# Substitutions in a minibinder against a DUF664 domain-containing protein

The target was a DUF664 domain-containing protein from Gammaproteobacteria.

Target sequence: MMLQQFRVLAAYHRQMNRQFYAACAGLDDVELKQDRGAFFKSIFGTLNHMLLTDRLWLGGFTGQPVEFGSLDDELYADFGELRTEREHTDAAIEAWVVTLTTAALGKPFSPGPPFPLWLTVTHFFNHQTHHRGQLSALLSQCGVDYGTTDLPWVEGVAGAY

Starting binder sequence: MIYRETVENGDKMAIIIKETSDDPADDKYEAYFYRKNPSGEFKFEEYAFLVEKTYDRLLAGEP

Here is the predicted structure of the unmutated complex.
């Protein structure tokens, strides 16, 4: 059951990114990068942070930690490049999730936080949902529709369970 | 061996950890990052796996 849940969360995460990036594609650079008072300032800053943290976690999980300057790094200044790299990362997350085993999930990941891997992986997806909530508020303030977010009804999720 | 250091730079702080092994290529690095909130308290922000270069940069006090 836990393995299936994480495959569902990965499919949901990928579909949400497709929807939110499609919604953001209708905004120009000024709108994307405008400081709106969010924790990472702008829509674009939030998108960059979400990609950075996914790559940091995935790098550690796959034994290929990534280099970064700070948690505030702008990985890509160009929206199209950011979108392409988001798509690559989502594919890598789905590929990684299918490698998980129940035995591994019951133990701490090394190196890593001292709690069971299933909790760390849950945090991995939950952290993205937290920032997606911030992103949805910013997009709503811009009058932008980002689609359905209710997990069981999201396109692509039915195929993951 | 486990090496644990607290590094601070302005409103940011990190606890950085190096775990050595018999083969240095298997050395592992991680960080717990904190940021000051409006009340001046450091709040946990993020965990990250590190490469050696990032660990060394943080240990040297670079942002």

Every structure and every gain, loss or tie described here was computed, not measured.

## E45Q+A48G

Our model estimated that E45Q+A48G diminished binding relative to the starting design, the initial reference. On the binder's fourth strand, Glu45 had touched target Leu71 near the like-charged Asp72, and Ala48 had met target Phe68. The variant could not be placed reliably. Glycine may have loosened the strand, outweighing any relief of charge repulsion.

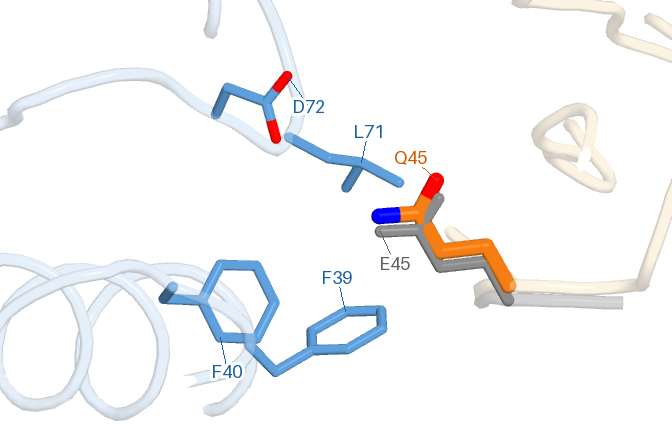
E45Q near target Leu71 and Asp72, with the old side chain gray, the new one orange and target residues blue. Each close-up shows one of several predicted models, with close polar atoms joined by dashes; a bond that most other predictions lack is treated as absent in the text.

## F49W+L50E

F49W+L50E was a large predicted regression from the reference. Binder Phe49 had lain against target Trp57, Gly60, Phe109 and Pro111, and Leu50, in the following loop, against target Phe68. No dependable pose emerged, but a carboxylate would be a poor partner for that ring.

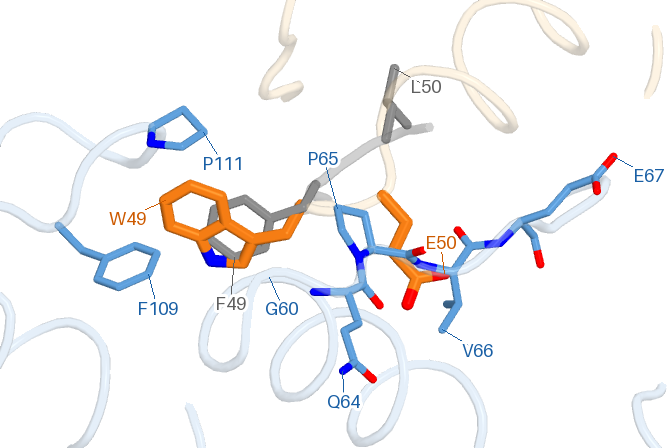
F49W+L50E overlaid on the reference pose, near target Gly60, Pro65, Phe109 and Pro111.

## Y47V+L50Y

The modeling suggested that Y47V+L50Y greatly loosened binding. Binder Tyr47 had reached from the fourth strand to target Trp57, Gly112 and Pro113, a span valine probably could not cover. Position 50 also traded leucine for a bulkier ring, and the uncertain pose left the cause open.

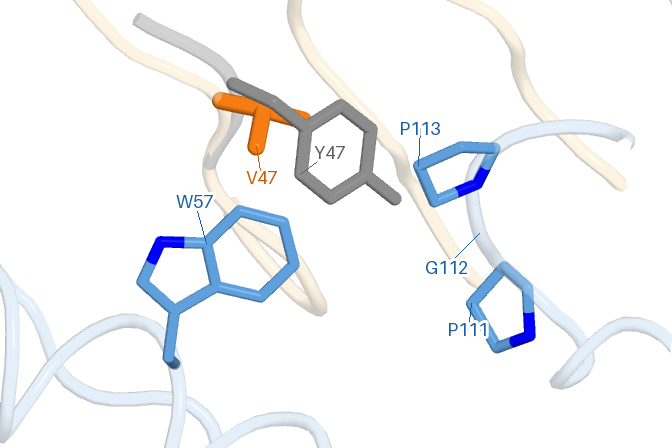
Y47V overlaid on the reference pose, beside target Trp57, Pro111, Gly112 and Pro113.

## F33L+Y47L

In the F33L+Y47L variant, predicted recognition of the target was far poorer. Binder Phe33, on the third strand, had covered target Phe68 and Leu71. Leucine kept both positions hydrophobic, yet no convincing complex formed, hinting that at least one needed a ring's broad face.

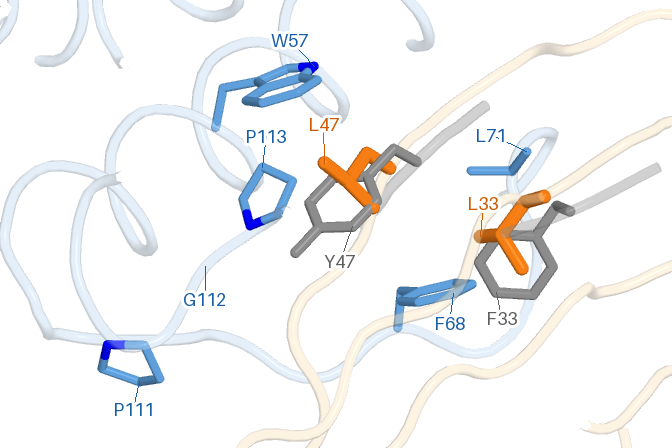
F33L+Y47L with target Trp57, Phe68, Leu71 and Pro113.

## E46W+F49W

Introducing E46W+F49W gave essentially no shift in predicted binding. Binder Trp46 gave up glutamate's hydrogen bond to target Trp57, kept Leu71 and added Phe68. Binder Trp49 reached target Phe61 and Gly112 and hydrogen-bonded to the Pro111 backbone. Losing the salt bridges from binder Lys12 and Arg35 to target Asp72 may have offset this packing. Tolerance of Trp49 here cast suspicion on L50E in the earlier pair.

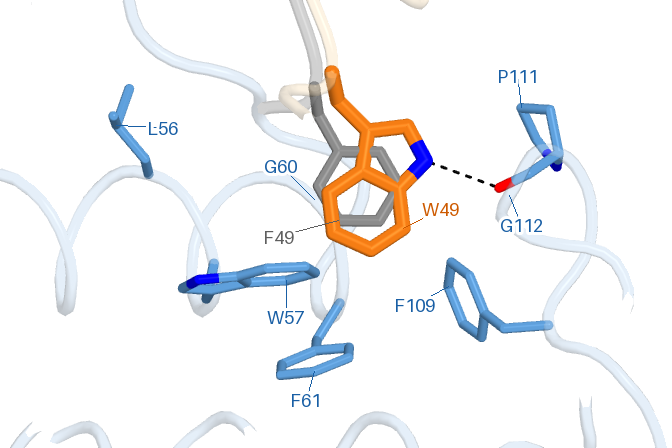
F49W among target Trp57, Gly60, Phe61, Phe109 and Pro111.

## Y32L+L50H

Our model estimated that Y32L+L50H sharply diminished binding. Binder Tyr32, on the third strand, had only grazed target Gly112, Pro113 and Pro114, while histidine put a polar ring where Leu50 had met target Phe68. Without a trustworthy pose, neither substitution could be singled out.

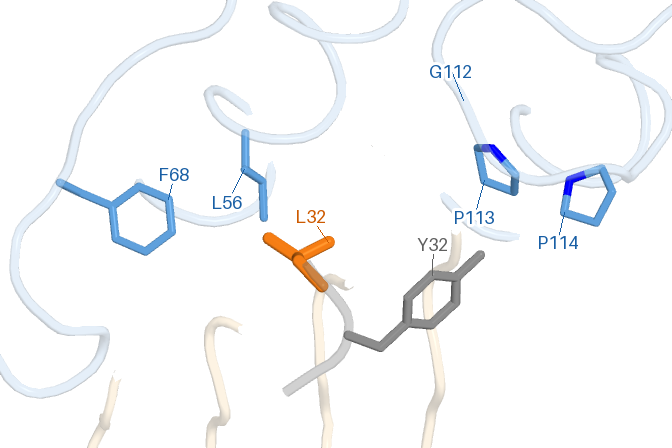
Y32L with target Gly112, Pro113 and Pro114.

## E46Q+F49I

E46Q+F49I was a large predicted improvement and became the reference. Binder Gln46 lost the hydrogen bond to target Trp57 but nestled against Thr53, Leu56, Trp57 and Leu71, a mostly nonpolar patch that plausibly preferred a neutral side chain. Binder Ile49 shifted to target Gly59, Gly60, Gly63 and Pro65, where the glycines allowed a close approach.

Binder Tyr47 picked up target Phe109, which Phe49 had vacated, and a hydrogen bond to the Pro111 backbone, while binder Tyr32 settled on target Pro113. The gain may have reflected this wider reseating, and it belonged to the pair.

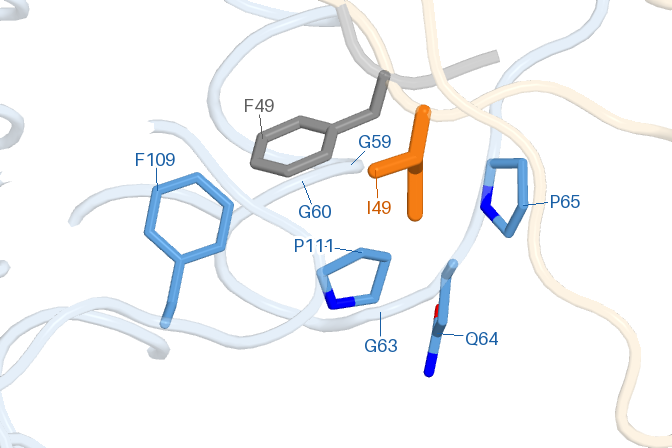
F49I beside target Gly59, Gly60, Gly63 and Pro65.

## R35Y+L50F

The modeled complex suggested that R35Y+L50F greatly loosened binding. On the third strand, binder Tyr35 touched target Leu71 but could not replace arginine's salt bridge with Asp72. Binder Phe50 only skimmed target Phe68, so hydrophobicity alone seemed insufficient to reproduce leucine's fit.

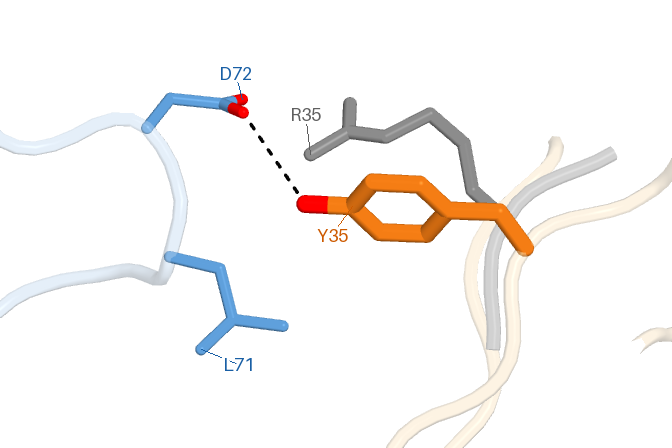
R35Y beside target Leu71 and Asp72.

## V51T+P63L

In the V51T+P63L variant, predicted recognition was better, and this design became the reference. Binder Thr51, in the loop before the helix, kept valine's contact with target Pro65 and added a hydrogen bond to Glu67. Binder Thr54 also bonded to target Glu67 and met Phe68, although binder Lys53 lost its salt bridge to that glutamate. Terminal Leu63 of the binder stayed peripheral, brushing target Ser70 instead of Gly69. The added hydroxyl was the likelier contributor, though it was not tested alone.

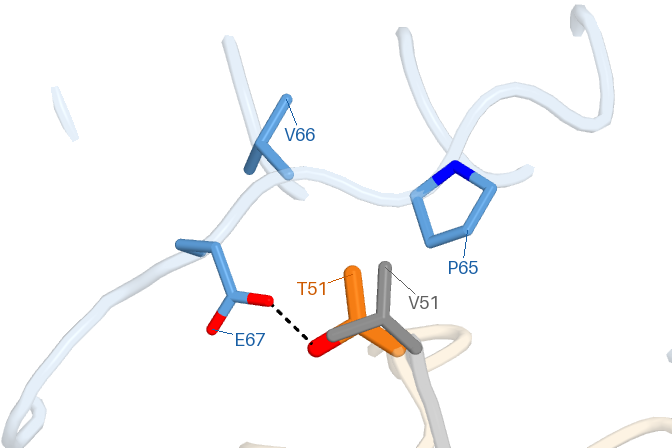
V51T with target Pro65, Val66 and Glu67.

## F33R+E45W

Introducing F33R+E45W brought a steep decline in predicted binding. Binder Arg33 scarcely reached target Phe68 and Leu71, which phenylalanine had covered. Binder Trp45 kept the Leu71 contact and removed a like charge, but both salt bridges to target Asp72 disappeared. New contacts around target Pro111 apparently did not compensate.

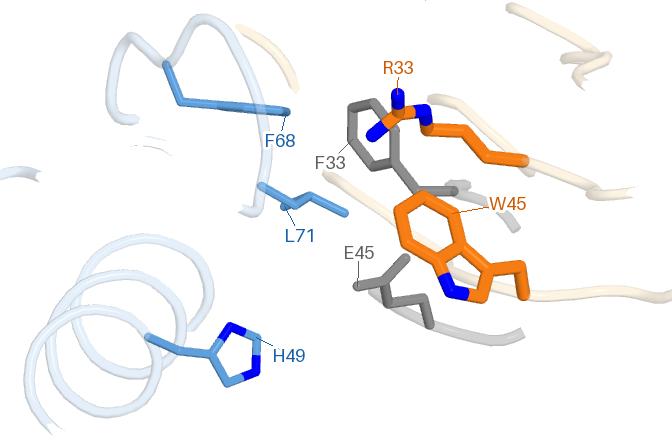
F33R+E45W near target His49, Phe68 and Leu71.

## Y32I+Q46T

Our model estimated that Y32I+Q46T diminished binding. Binder Ile32 lost tyrosine's hold on target Pro113. Binder Thr46 hydrogen-bonded to target Trp57 and kept Leu71, but no longer reached Thr53 or Leu56. Both shorter side chains covered less surface, which the hydrogen bond seemingly could not repay.

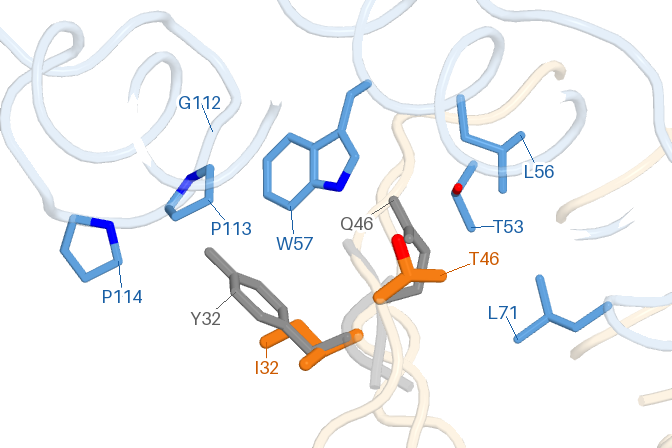
Y32I+Q46T with target Thr53, Leu56, Trp57, Leu71 and Pro113.

## E52K+T54V

E52K+T54V left predicted binding about level with the reference. Position 52 in the binder's helix made no lasting target contact with either charge. Binder Val54 lost threonine's hydrogen bond to target Glu67 but lay against Glu67 and Phe68, suggesting that the bond was dispensable. The reference was retained.

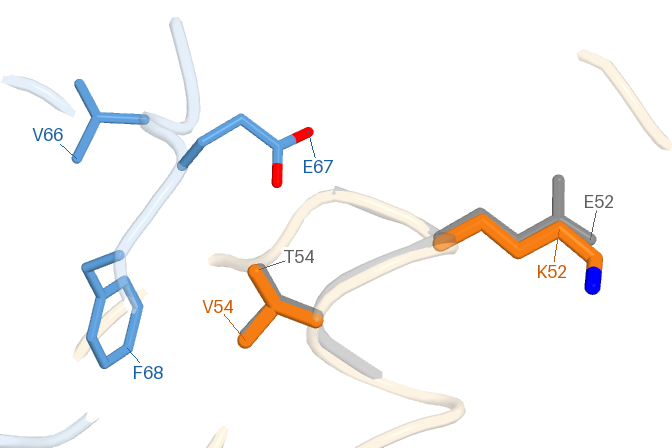
E52K+T54V near target Val66, Glu67 and Phe68.

## Y32F+K53D

The modeled complex suggested that Y32F+K53D did not appreciably change binding. Binder Phe32 still rested on target Pro113, so the tyrosine hydroxyl appeared unnecessary. In the binder's helix, Asp53 replaced lysine's contact with target Glu67 with a nearby like charge. The contacts did not establish why this was tolerated.

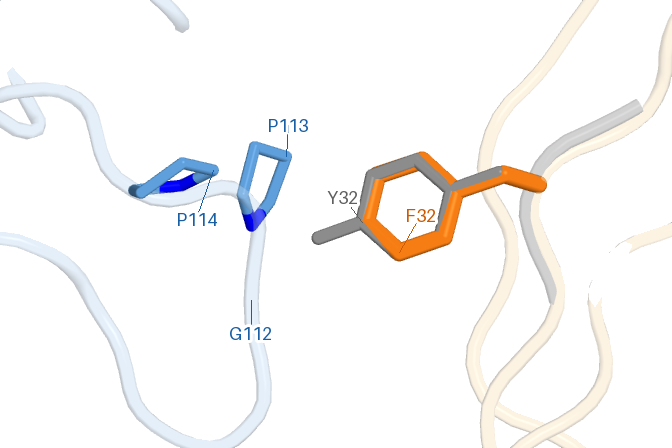
Y32F beside target Gly112, Pro113 and Pro114.

## Y32L+L50R

In the Y32L+L50R variant, predicted recognition was far poorer. Binder Leu32 let go of target Pro113. Binder Arg50 still touched target Phe68, but its neighbors shifted: Ile49 left target Gly59 and Gly63, and Tyr47 left target Phe109. A long, charged side chain may have unsettled the adjoining strand, alongside the loss of the ring at 32.

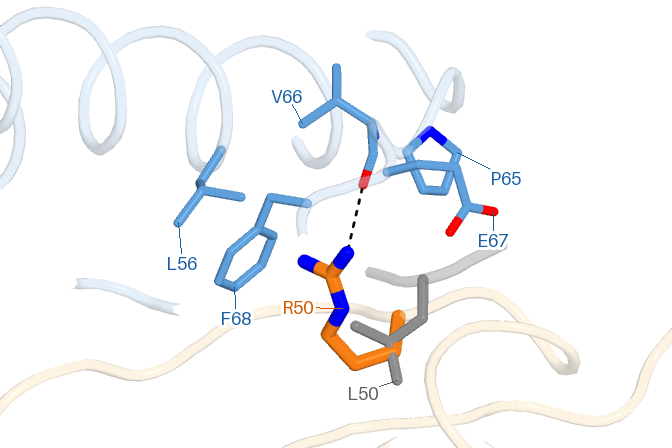
L50R among target Leu56, Pro65, Val66, Glu67 and Phe68.

## F33W+F44E

Introducing F33W+F44E produced a decline in predicted binding. Binder Trp33 kept target Phe68 and Leu71, but binder Gln46 lost target Thr53 and binder Ala48 lost Phe68, perhaps displaced by the larger ring. Position 44 had no lasting target contact in either form, though glutamate could have affected the binder's own fold.

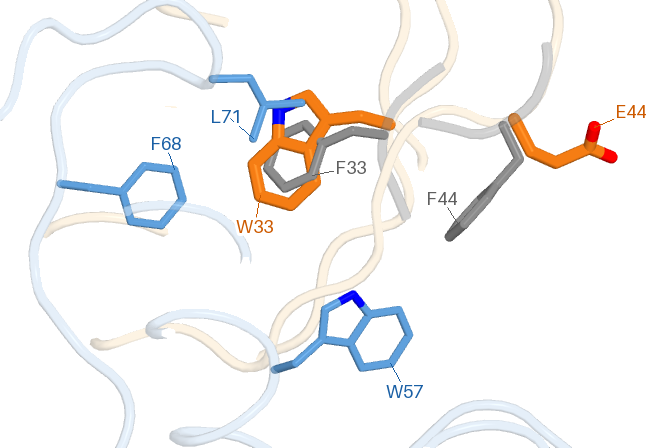
F33W+F44E near target Trp57, Phe68 and Leu71.

## R35M+I49A

Our model estimated that R35M+I49A left binding about the same. Binder Met35 abandoned the salt bridge to target Asp72, and binder Ala49 kept only target Pro65. New hydrogen bonds, from binder Lys12 to target Ser70 and binder Glu30 to the target Gly112 backbone, may have compensated. Neither Arg35 nor Ile49 looked essential, which pointed toward L50F in the earlier R35Y+L50F loss.

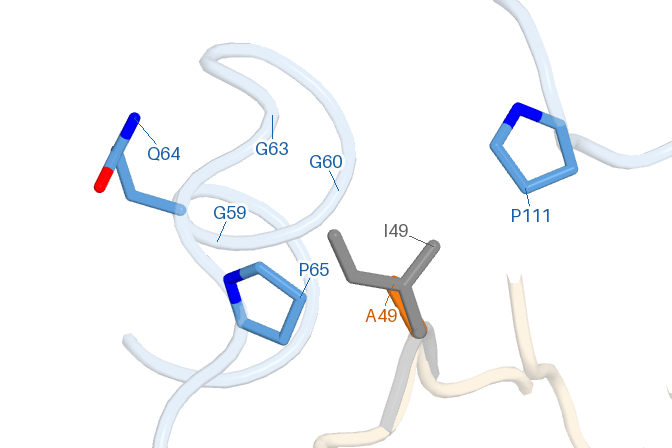
I49A beside target Gly59, Gly60, Gly63 and Pro65.

## Y32W+T54M

Y32W+T54M registered no real change in predicted binding. Binder Trp32 extended from target Pro113 to Pro114, and binder Met54 lay against target Glu67 and Phe68 without threonine's hydrogen bond. Binder Ala48 and Leu50 lost target Phe68, so packing seemed redistributed rather than improved.

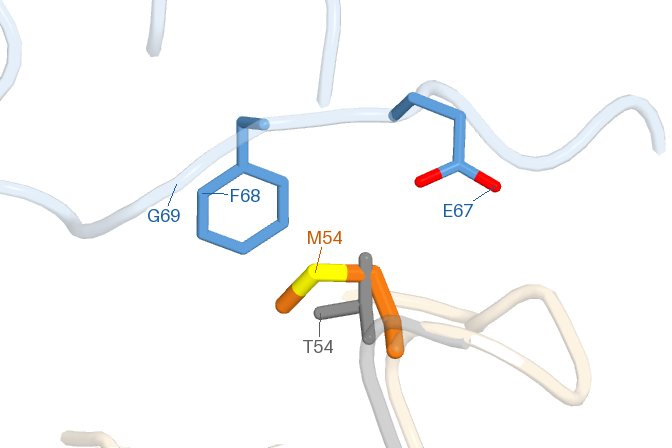
T54M with target Glu67, Phe68 and Gly69.

## The resulting design and the target's preferences

The best design carried E46Q+F49I+V51T+P63L. It had a confidently modeled interface and far better predicted binding than the start.

Final binder sequence: MIYRETVENGDKMAIIIKETSDDPADDKYEAYFYRKNPSGEFKFEQYAILTEKTYDRLLAGEL

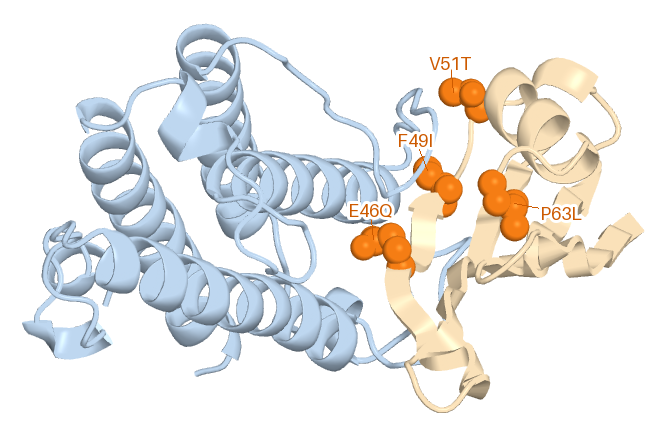
The final complex, with the target pale blue, the binder pale orange and substituted side chains as orange spheres.

The predictions favored close, mostly nonpolar packing around target Leu56, Trp57, Phe68 and Leu71, supplied by binder Phe33, Gln46, Ala48 and Leu50. They also favored Tyr47 spanning target Trp57 and the loop from Phe109 to Pro113, with hydrogen bonds to that loop's backbone. An aromatic ring at binder position 32 suited target Pro113, with phenylalanine, tyrosine and tryptophan all accepted.

At the edges, the models favored a hydroxyl at binder position 51 for target Glu67, and retained binder Arg57's hydrogen bonds to the target Phe68 and Gly69 backbone. Binder Lys12 and Arg35 paired with target Asp72, although Arg35 appeared replaceable. Isoleucine at binder position 49 belonged to the largest gain, but that site tolerated other sizes, and positions 52 to 54 were also permissive.

The predictions argued against replacing Leu50, since every design that did so fared far worse. They also disfavored changing Phe33, putting aliphatic residues at 32 or 47, shortening Gln46 to threonine and placing glycine at 48. Because all substitutions came in pairs, these single-position preferences remained inferences.